The target is Ir-CPI, a Kunitz-type anticoagulant protein from Ixodes ricinus.

Target sequence: ANHKGRGRPAKCKLPPDDGPCRARIPSYYFDRKTKTCKEFMYGGCEGNENNFENITTCQEECRAKKV

Starting nanobody, numbered sequentially along the chain: QVQLVESGGGLVQPGGSLRLSCAASGFSISSSNIQFVGWFRQAPGQGLEAVAAIFVSTGSTYYADSVKGRFTISRDNSKNTLYLQMNSLRAEDTAVYYCAARRRSSDTGSYAYMYWGQGTLVTVSS

Computed backbone of the complex, before any changes:
């Protein structure tokens, strides 16, 4: 039997935050409404932990919907 | 424990070059716990600007448009050190340069953390 997983990490409940810097770095966040990972343009500094370098990492860490 | 220490700043004439170094301790700059390492700058009276970064997992780089073709970010993982080679310097490159690392968000409950150095001053003036 499989053990129950924990709920999503708290970071996955944060809104996307591109921060005050003006870079346009393709990054990914978990969207609570759709339960999927989406791209956003990260400013390069500050922000929050709902910010991943690639979509796979976002999907794994935030337990995004499987297709 | 975690520490980033910049060095290599100074006074240089326009058109000159400088190489900045950032020695990291308390964490590895190649760790899977690090999303990117990079350089930021703040000129007098200005906001903080991202200059260049290396994304740890992919090795890809970012450069601000204002420095493309003139600045090169690099790292030496064996020395746990990040570098910024700055060529063709201009007066508008005058700023305090900060080394930074963004911790990869892989744990529960924490807000994102940037590790910051204390900065090194670069002055470009005739």
């Amino acid at each position: 039997a499989n053990h129950k997983g924990r709920g999503r990490p708290a970071k996955c409940k944060l809104p996307p935050d591109d921060g005050p810097c003006r870079a346009r770095i393709p990054s990914y966040y978990f969207d609570r409404k759709t339960k999927t990972c989406k791209e956003f343009m990260y400013g390069g500094c500050e922000g929050n932990e709902n910010n991943f370098e690639n979509i796979t990492t976002c999907q794994e860490e935030c337990r995004a919907k499987k297709v | 424990q975690v520490q980033l220490v910049e060095s290599g700043g100074g006074l240089v004439q326009p058109g000159g070059s400088l190489r900045l170094s950032c020695a990291a301790s308390g964490f590895s700059i190649s760790s899977s716990n690090i999303q990117f390492v990079g350089w930021f700058r703040q000129a007098p009276g200005q906001g903080l600007e991202a200059v260049a970064a290396i994304f740890v997992s992919t090795g890809s780089t970012y450069y601000a448009d204002s420095v493309k073709g003139r600045f090169t970010i690099s790292r030496d993982n064996s020395k746990n050190t990040l570098y910024l080679q700055m060529n063709s310097l201009r007066a508008e490159d005058t700023a305090v340069y900060y080394c930074a690392a963004r911790r990869r968000s892989s744990d529960t409950g924490s807000y994102a953390y940037m590790y910051w150095g204390q900065g090194t001053l670069v002055t470009v003036s005739s």

All structures and binding effects described here are computed predictions, and none has been measured.

Should Q35R/A112S/M114Q be avoided? It changes one CDR1 and two CDR3 residues of the starting nanobody, which has no reliable pose to read contacts from.

No, it boosts predicted binding, and this variant becomes the working design. R35 hydrogen-bonds to target S27 and N51 and rests against E53. S112 makes no lasting contact, and Q114 only grazes target Y42 and G44. A long, positive hydrogen-bond donor plausibly suits the polar, acidic patch around E53, though the arginine's contribution is not isolated.

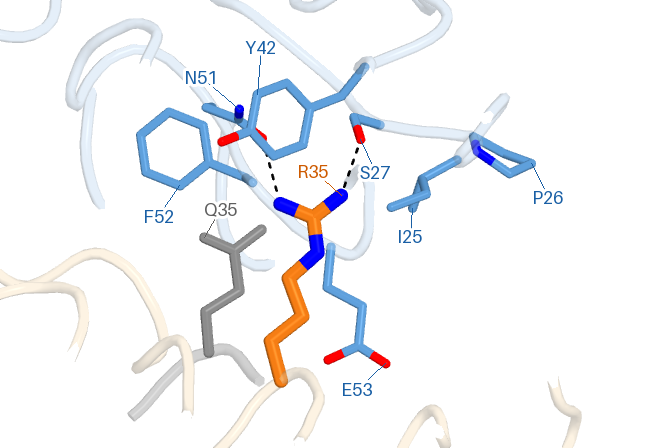
Q35R near target S27, N51 and E53, with the old side chain gray, the new one orange and target residues blue. Here and below, any dashes link polar atoms that lie close in one sampled model; the text follows the consensus of the predictions, so the two can differ.

What does R35E/R104H/Y113K do to binding, given that R35 bonds to target S27 and N51, R104 brushes target T57, and Y113 lies against target E49?

It impairs predicted binding, and the nanobody can no longer be placed reliably. Glutamate at 35 cannot donate arginine's hydrogen bonds and may be repelled by target E53, although the other two mutations could contribute.

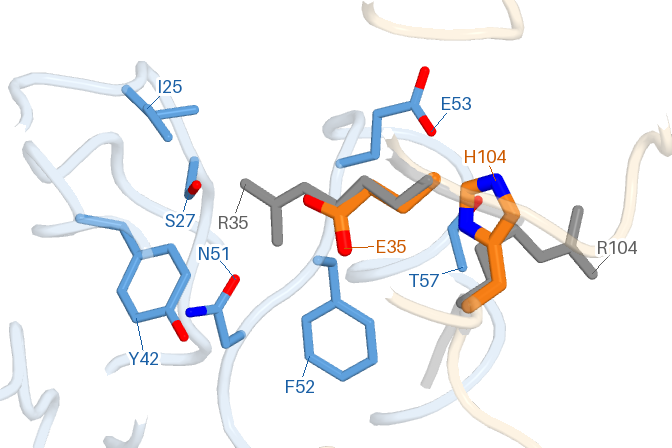
R35E/R104H with target S27, N51, E53 and T57.

How would you describe the impact of F55V/S57Y in CDR2, where F55 sits against target I25 and S57 hydrogen-bonds to target E53?

Negative, by prediction, and no dependable pose emerges. Valine may be too short to cover the hydrophobic I25 as phenylalanine does, but its effect cannot be separated from that of the bulkier residue at 57.

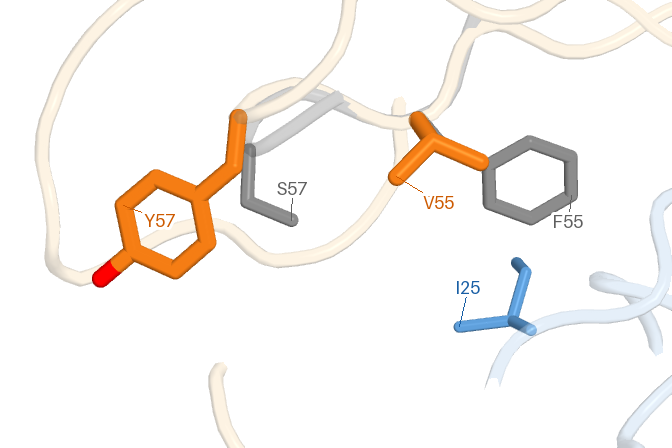
F55V/S57Y near target I25, with the old binder laid onto the new pose.

What's F36W/R104T/Y113T likely to do? F36 skims target Y42 and G44, R104 just reaches target T57, and Y113 leans on target E49.

It is expected to diminish binding, and the pose becomes uncertain. Tryptophan might crowd the surface near G44, while R104T removes a positive charge near acidic target residues. There are no trustworthy contacts to confirm either idea.

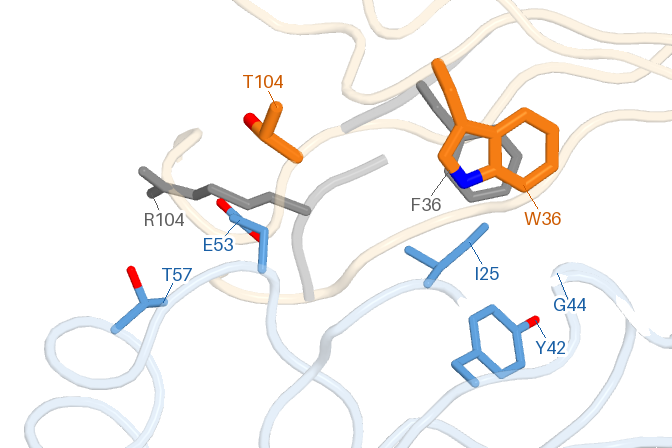
F36W/R104T with target I25, Y42, G44, E53 and T57.

Should R102L/Y113N be avoided, since R102 both hydrogen-bonds to and lies along target Y42, and Y113 rests on target E49?

Not necessarily; it's predicted to be about neutral, and the working design stays. L102 keeps only a faint touch on Y42, while N113 hydrogen-bonds to target E49. Elsewhere, F36 settles onto target I25 and G44 and the binder's own E49 forms a salt bridge with target R22, but packing on target F52 and P9 is lost. The gains and losses appear to cancel.

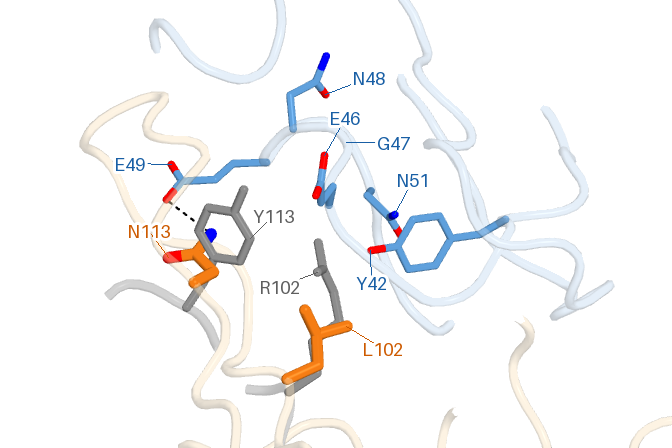
R102L/Y113N with target Y42, E46, E49 and N51.

What does R35H/R102G/Y111R do to binding? It replaces the arginines that bond to target S27, N51 and Y42, plus a tyrosine in light contact with target E49.

It weakens modelled binding and leaves no convincing pose. Histidine lacks arginine's reach, and glycine may loosen CDR3. Since the previous variant copes without R102, the loss of that side chain alone seems an incomplete explanation.

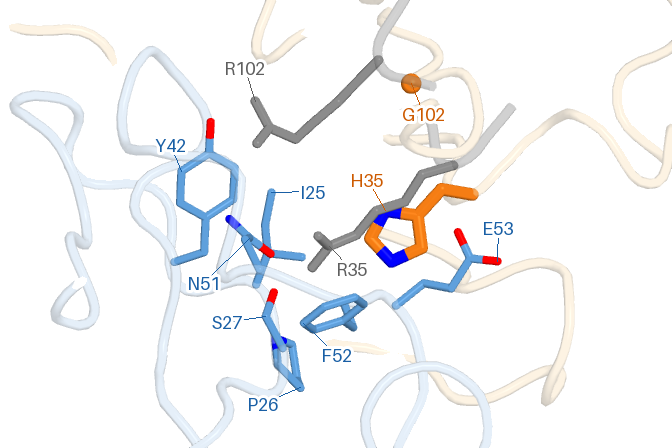
R35H/R102G with target S27, Y42, N51 and E53.

How would you describe the impact of S106R/D107S? The backbone of S106 bonds to target K11, while D107 touches target P9 and bonds through its backbone to target E61, bringing two negative charges close.

Negligible, most likely, according to the prediction, so it is not kept. S107 removes the charge conflict and adds a side-chain hydrogen bond to E61, while R106 hardly reaches K11 and E61. Binder R35 and F36 gain contacts, but S57 and S105 lose hydrogen bonds, which may offset the benefit.

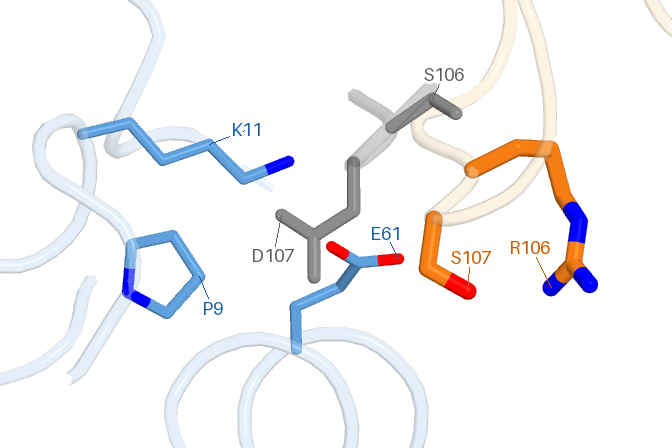
S106R/D107S with target P9, K11 and E61.

What's S106R/D107G/Q114H likely to do? It alters the same pair beside target P9, K11 and E61, along with Q114, which brushes target Y42 and G44.

Likely nothing much: computed binding is about the same, and the working design stands. R106 and G107 make only glancing contacts. H114 hydrogen-bonds to the backbone of target G44 and sits against C45 and E46, and R104 gains a salt bridge with target E53. Losing the S57 bond to E53 and the Y113 contact with target E49 may balance these additions.

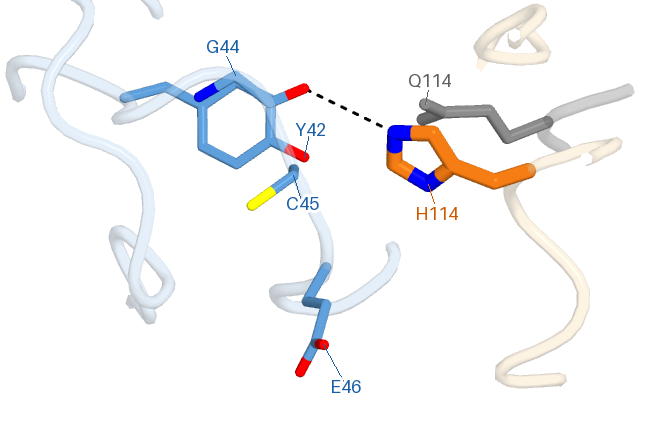
Q114H with target Y42, G44, C45 and E46.

Should R35S/Y62E/S105N be avoided? R35 holds target S27 and N51, Y62 covers target A23, and S105 bonds to target K11 and the E49 backbone while nestling against F52.

Yes, predicted binding drops, and the binder's placement becomes unreliable. Three separate contact sites change together. Serine probably cannot span the distance R35 does, glutamate is a poor partner for alanine's methyl group, and asparagine may fit less neatly at 105.

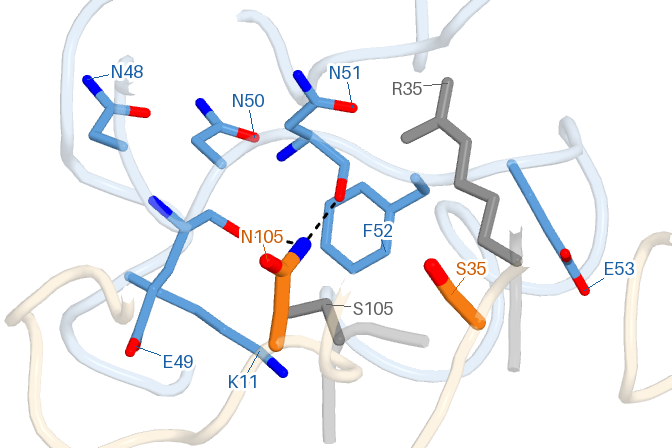
R35S/S105N with target K11, E49, N51, F52 and E53.

What does F55L/S105A/D107S do to binding, when F55 meets target I25, S105 bonds to target K11 and E49, and D107 lies by target P9 and E61?

It is predicted to impair binding, with no well-defined pose. D107S is tolerated in an earlier variant, so suspicion falls more on losing the aromatic ring at 55 or the hydroxyl at 105. Neither is tested alone.

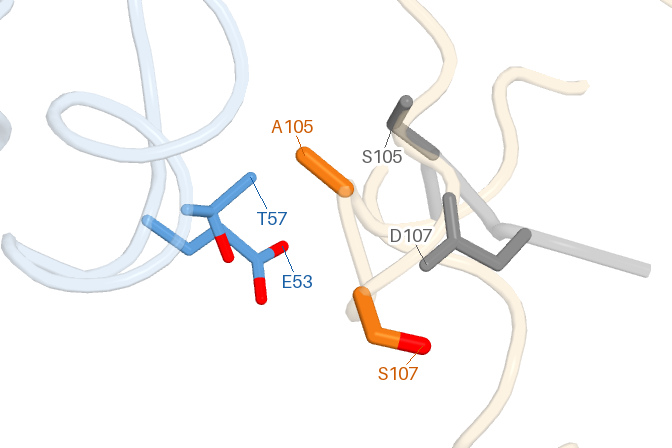
S105A/D107S with target E53 and T57, the old binder superimposed on the new pose.

How would you describe the impact of F36L/S57Y/D107Y? F36 grazes target Y42 and G44, S57 bonds to target E53, and D107 contacts target P9 and E61.

Negligible in the prediction, and it is not carried forward. L36 just touches target I25, and neither tyrosine finds a steady partner. S105 loses its hydrogen bonds, but R35 bonds to the backbone of target P26, R102 meets target N51, and R103 pairs with target E49, perhaps compensating. Tolerance of S57Y here also makes F55V the likelier problem in F55V/S57Y.

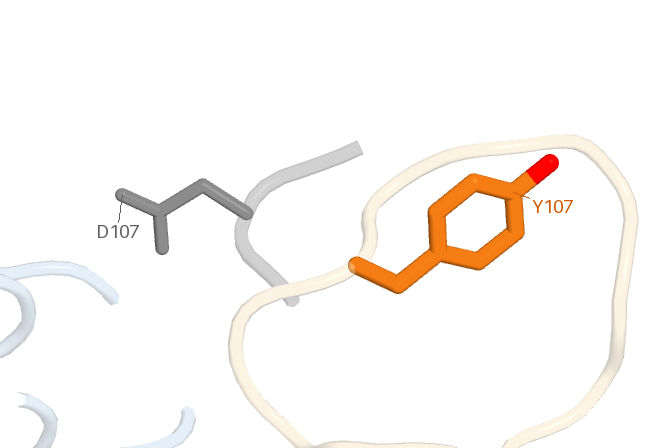
D107Y, with the old binder laid onto the new pose and no target residue near enough to draw.

What's R102L/S105Y/S106N likely to do, given the hydrogen bonds from R102 to target Y42, from S105 to target K11 and E49, and from the S106 backbone to K11?

Likely very little to predicted binding, so the working design is unchanged. The pose shifts, Y105 and N106 hold no stable contact, and L102 only skims Y42. New contacts from R35 to target P26 and from F36 to target I25 and G44 suggest that CDR1 can make up for a looser CDR3.

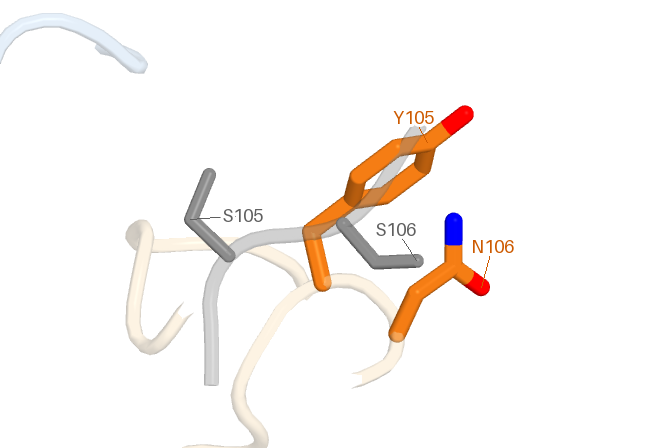
S105Y/S106N, with the old binder overlaid on the new pose and no target residue within drawing range.

Should R35Q/F36P/S112A be avoided? R35 engages target S27, N51 and E53, F36 lightly meets target Y42 and G44, and S112 has no regular partner.

Yes, computed binding falls, and no credible pose remains. Two of these mutations restore starting residues. Glutamine lacks arginine's charge and some of its length, while proline may distort the backbone right beside it.

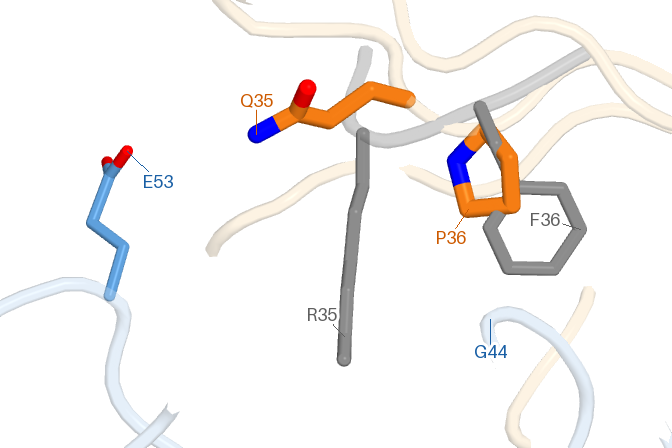
R35Q/F36P with target G44 and E53, the old binder laid onto the new pose.

What does F36K/S106G/Y111P do to binding? F36 is in slight contact with target Y42 and G44, as is Y111 with target E49, and the S106 backbone bonds to target K11.

It lowers expected binding, and the pose is unresolved. Lysine may put a charge where a nonpolar side chain fits better, and glycine and proline together could reshape CDR3.

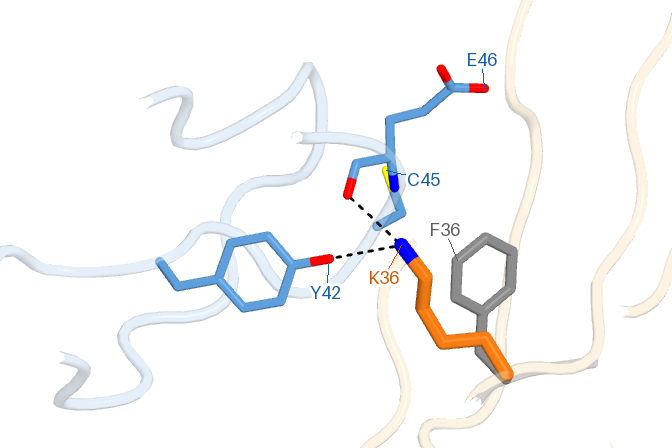
F36K with target Y42, C45 and E46, the old binder superimposed on the new pose.

How would you describe the impact of Y111S/Y113K, where Y111 brushes target E49 and Y113 presses against it?

Positive, and by a large predicted margin; this becomes the working design. S111 has no persistent contact, and K113 only grazes E49, without a salt bridge. R35 adds a bond to the backbone of target P26, F36 settles on target I25 and G44, and D107 leaves target P9.

Neutral variants show those same gains, so the contacts do not explain the size of the improvement. Shedding two bulky rings may let CDR3 sit better, and lysine may suit the acidic surroundings, although Y113K does not rescue the variant carrying R35E/R104H.

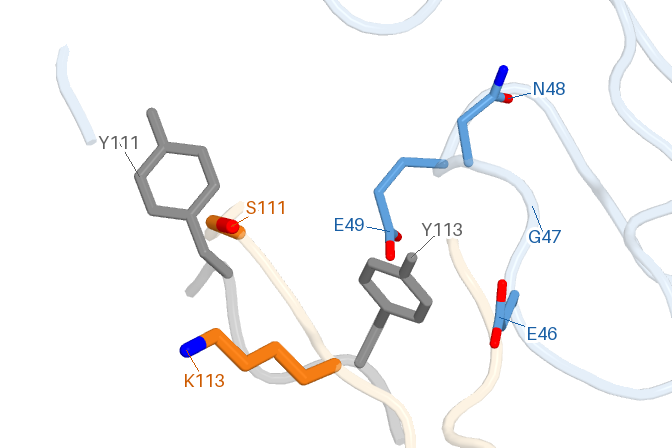
Y111S/Y113K with target E46, G47, N48 and E49.

What's S57R/S106R/D107G likely to do? In the new working design, S57 only skims target E53, S106 just reaches target E61, and D107 has no steady contact.

Likely enhance binding, the prediction says, and all three mutations are kept. R57 forms a salt bridge with E53, the G107 backbone hydrogen-bonds to target K11 and E61, and R106 touches those two lightly. Glycine may let the loop approach without bringing an acid near E61. S106R/D107G is neutral alongside Q114H earlier, which hints at a role for R57, but the background differs too.

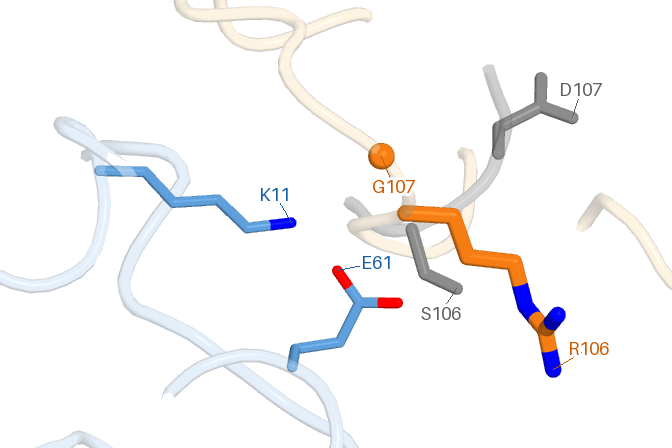
S106R/D107G with target K11 and E61, the old binder laid onto the new pose.

Which design comes out best overall?

It is the one carrying Q35R/S57R/S106R/D107G/Y111S/A112S/Y113K/M114Q. It is predicted to bind far better than the start, with moderate confidence in the modelled interface.

Final sequence: QVQLVESGGGLVQPGGSLRLSCAASGFSISSSNIRFVGWFRQAPGQGLEAVAAIFVRTGSTYYADSVKGRFTISRDNSKNTLYLQMNSLRAEDTAVYYCAARRRSRGTGSSSKQYWGQGTLVTVSS

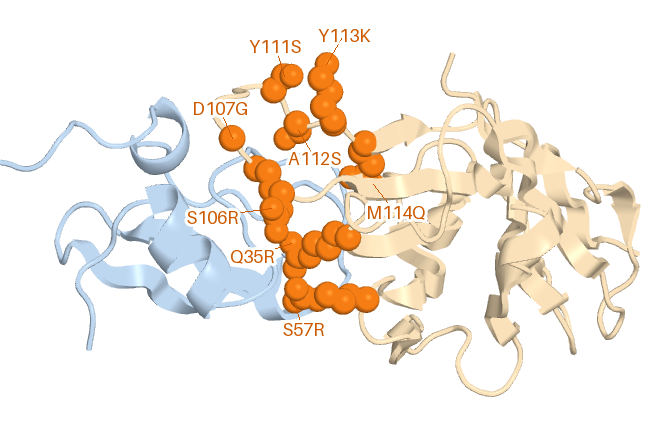
The whole final complex, with the target pale blue, the binder pale orange and side chains that differ from the start as orange spheres.

What does this target want from a binder?

The predictions favor long, positive side chains around target E53. Binder R57 and R104 form salt bridges with it, while R35 lies against it and bonds to target P26, S27 and N51. Every variant replacing R35 fares worse, though always with other mutations present.

They also favor hydrophobic cover: F55 on target I25, F36 on target I25, Y42 and G44, and Y62 on target A23. Framework residues F40, L48 and W116, never varied, cover the patch around target C21 and C45.

In CDR3, the favored design uses small residues for close hydrogen bonds: S105 to target K11 and E49, G107 to target K11 and E61, and S112 to target G47 and E49. R102 bonds to target Y42 and Q114 to the backbone of target G44, although positions 102, 105 and 114 all change in neutral variants. Serine at 111 with lysine at 113 is much preferred to two tyrosines, despite little direct contact.

As far as combined mutations can show, the predictions argue against shorter or acidic residues at 35, smaller aliphatic residues at 55, and tryptophan, proline or lysine at 36.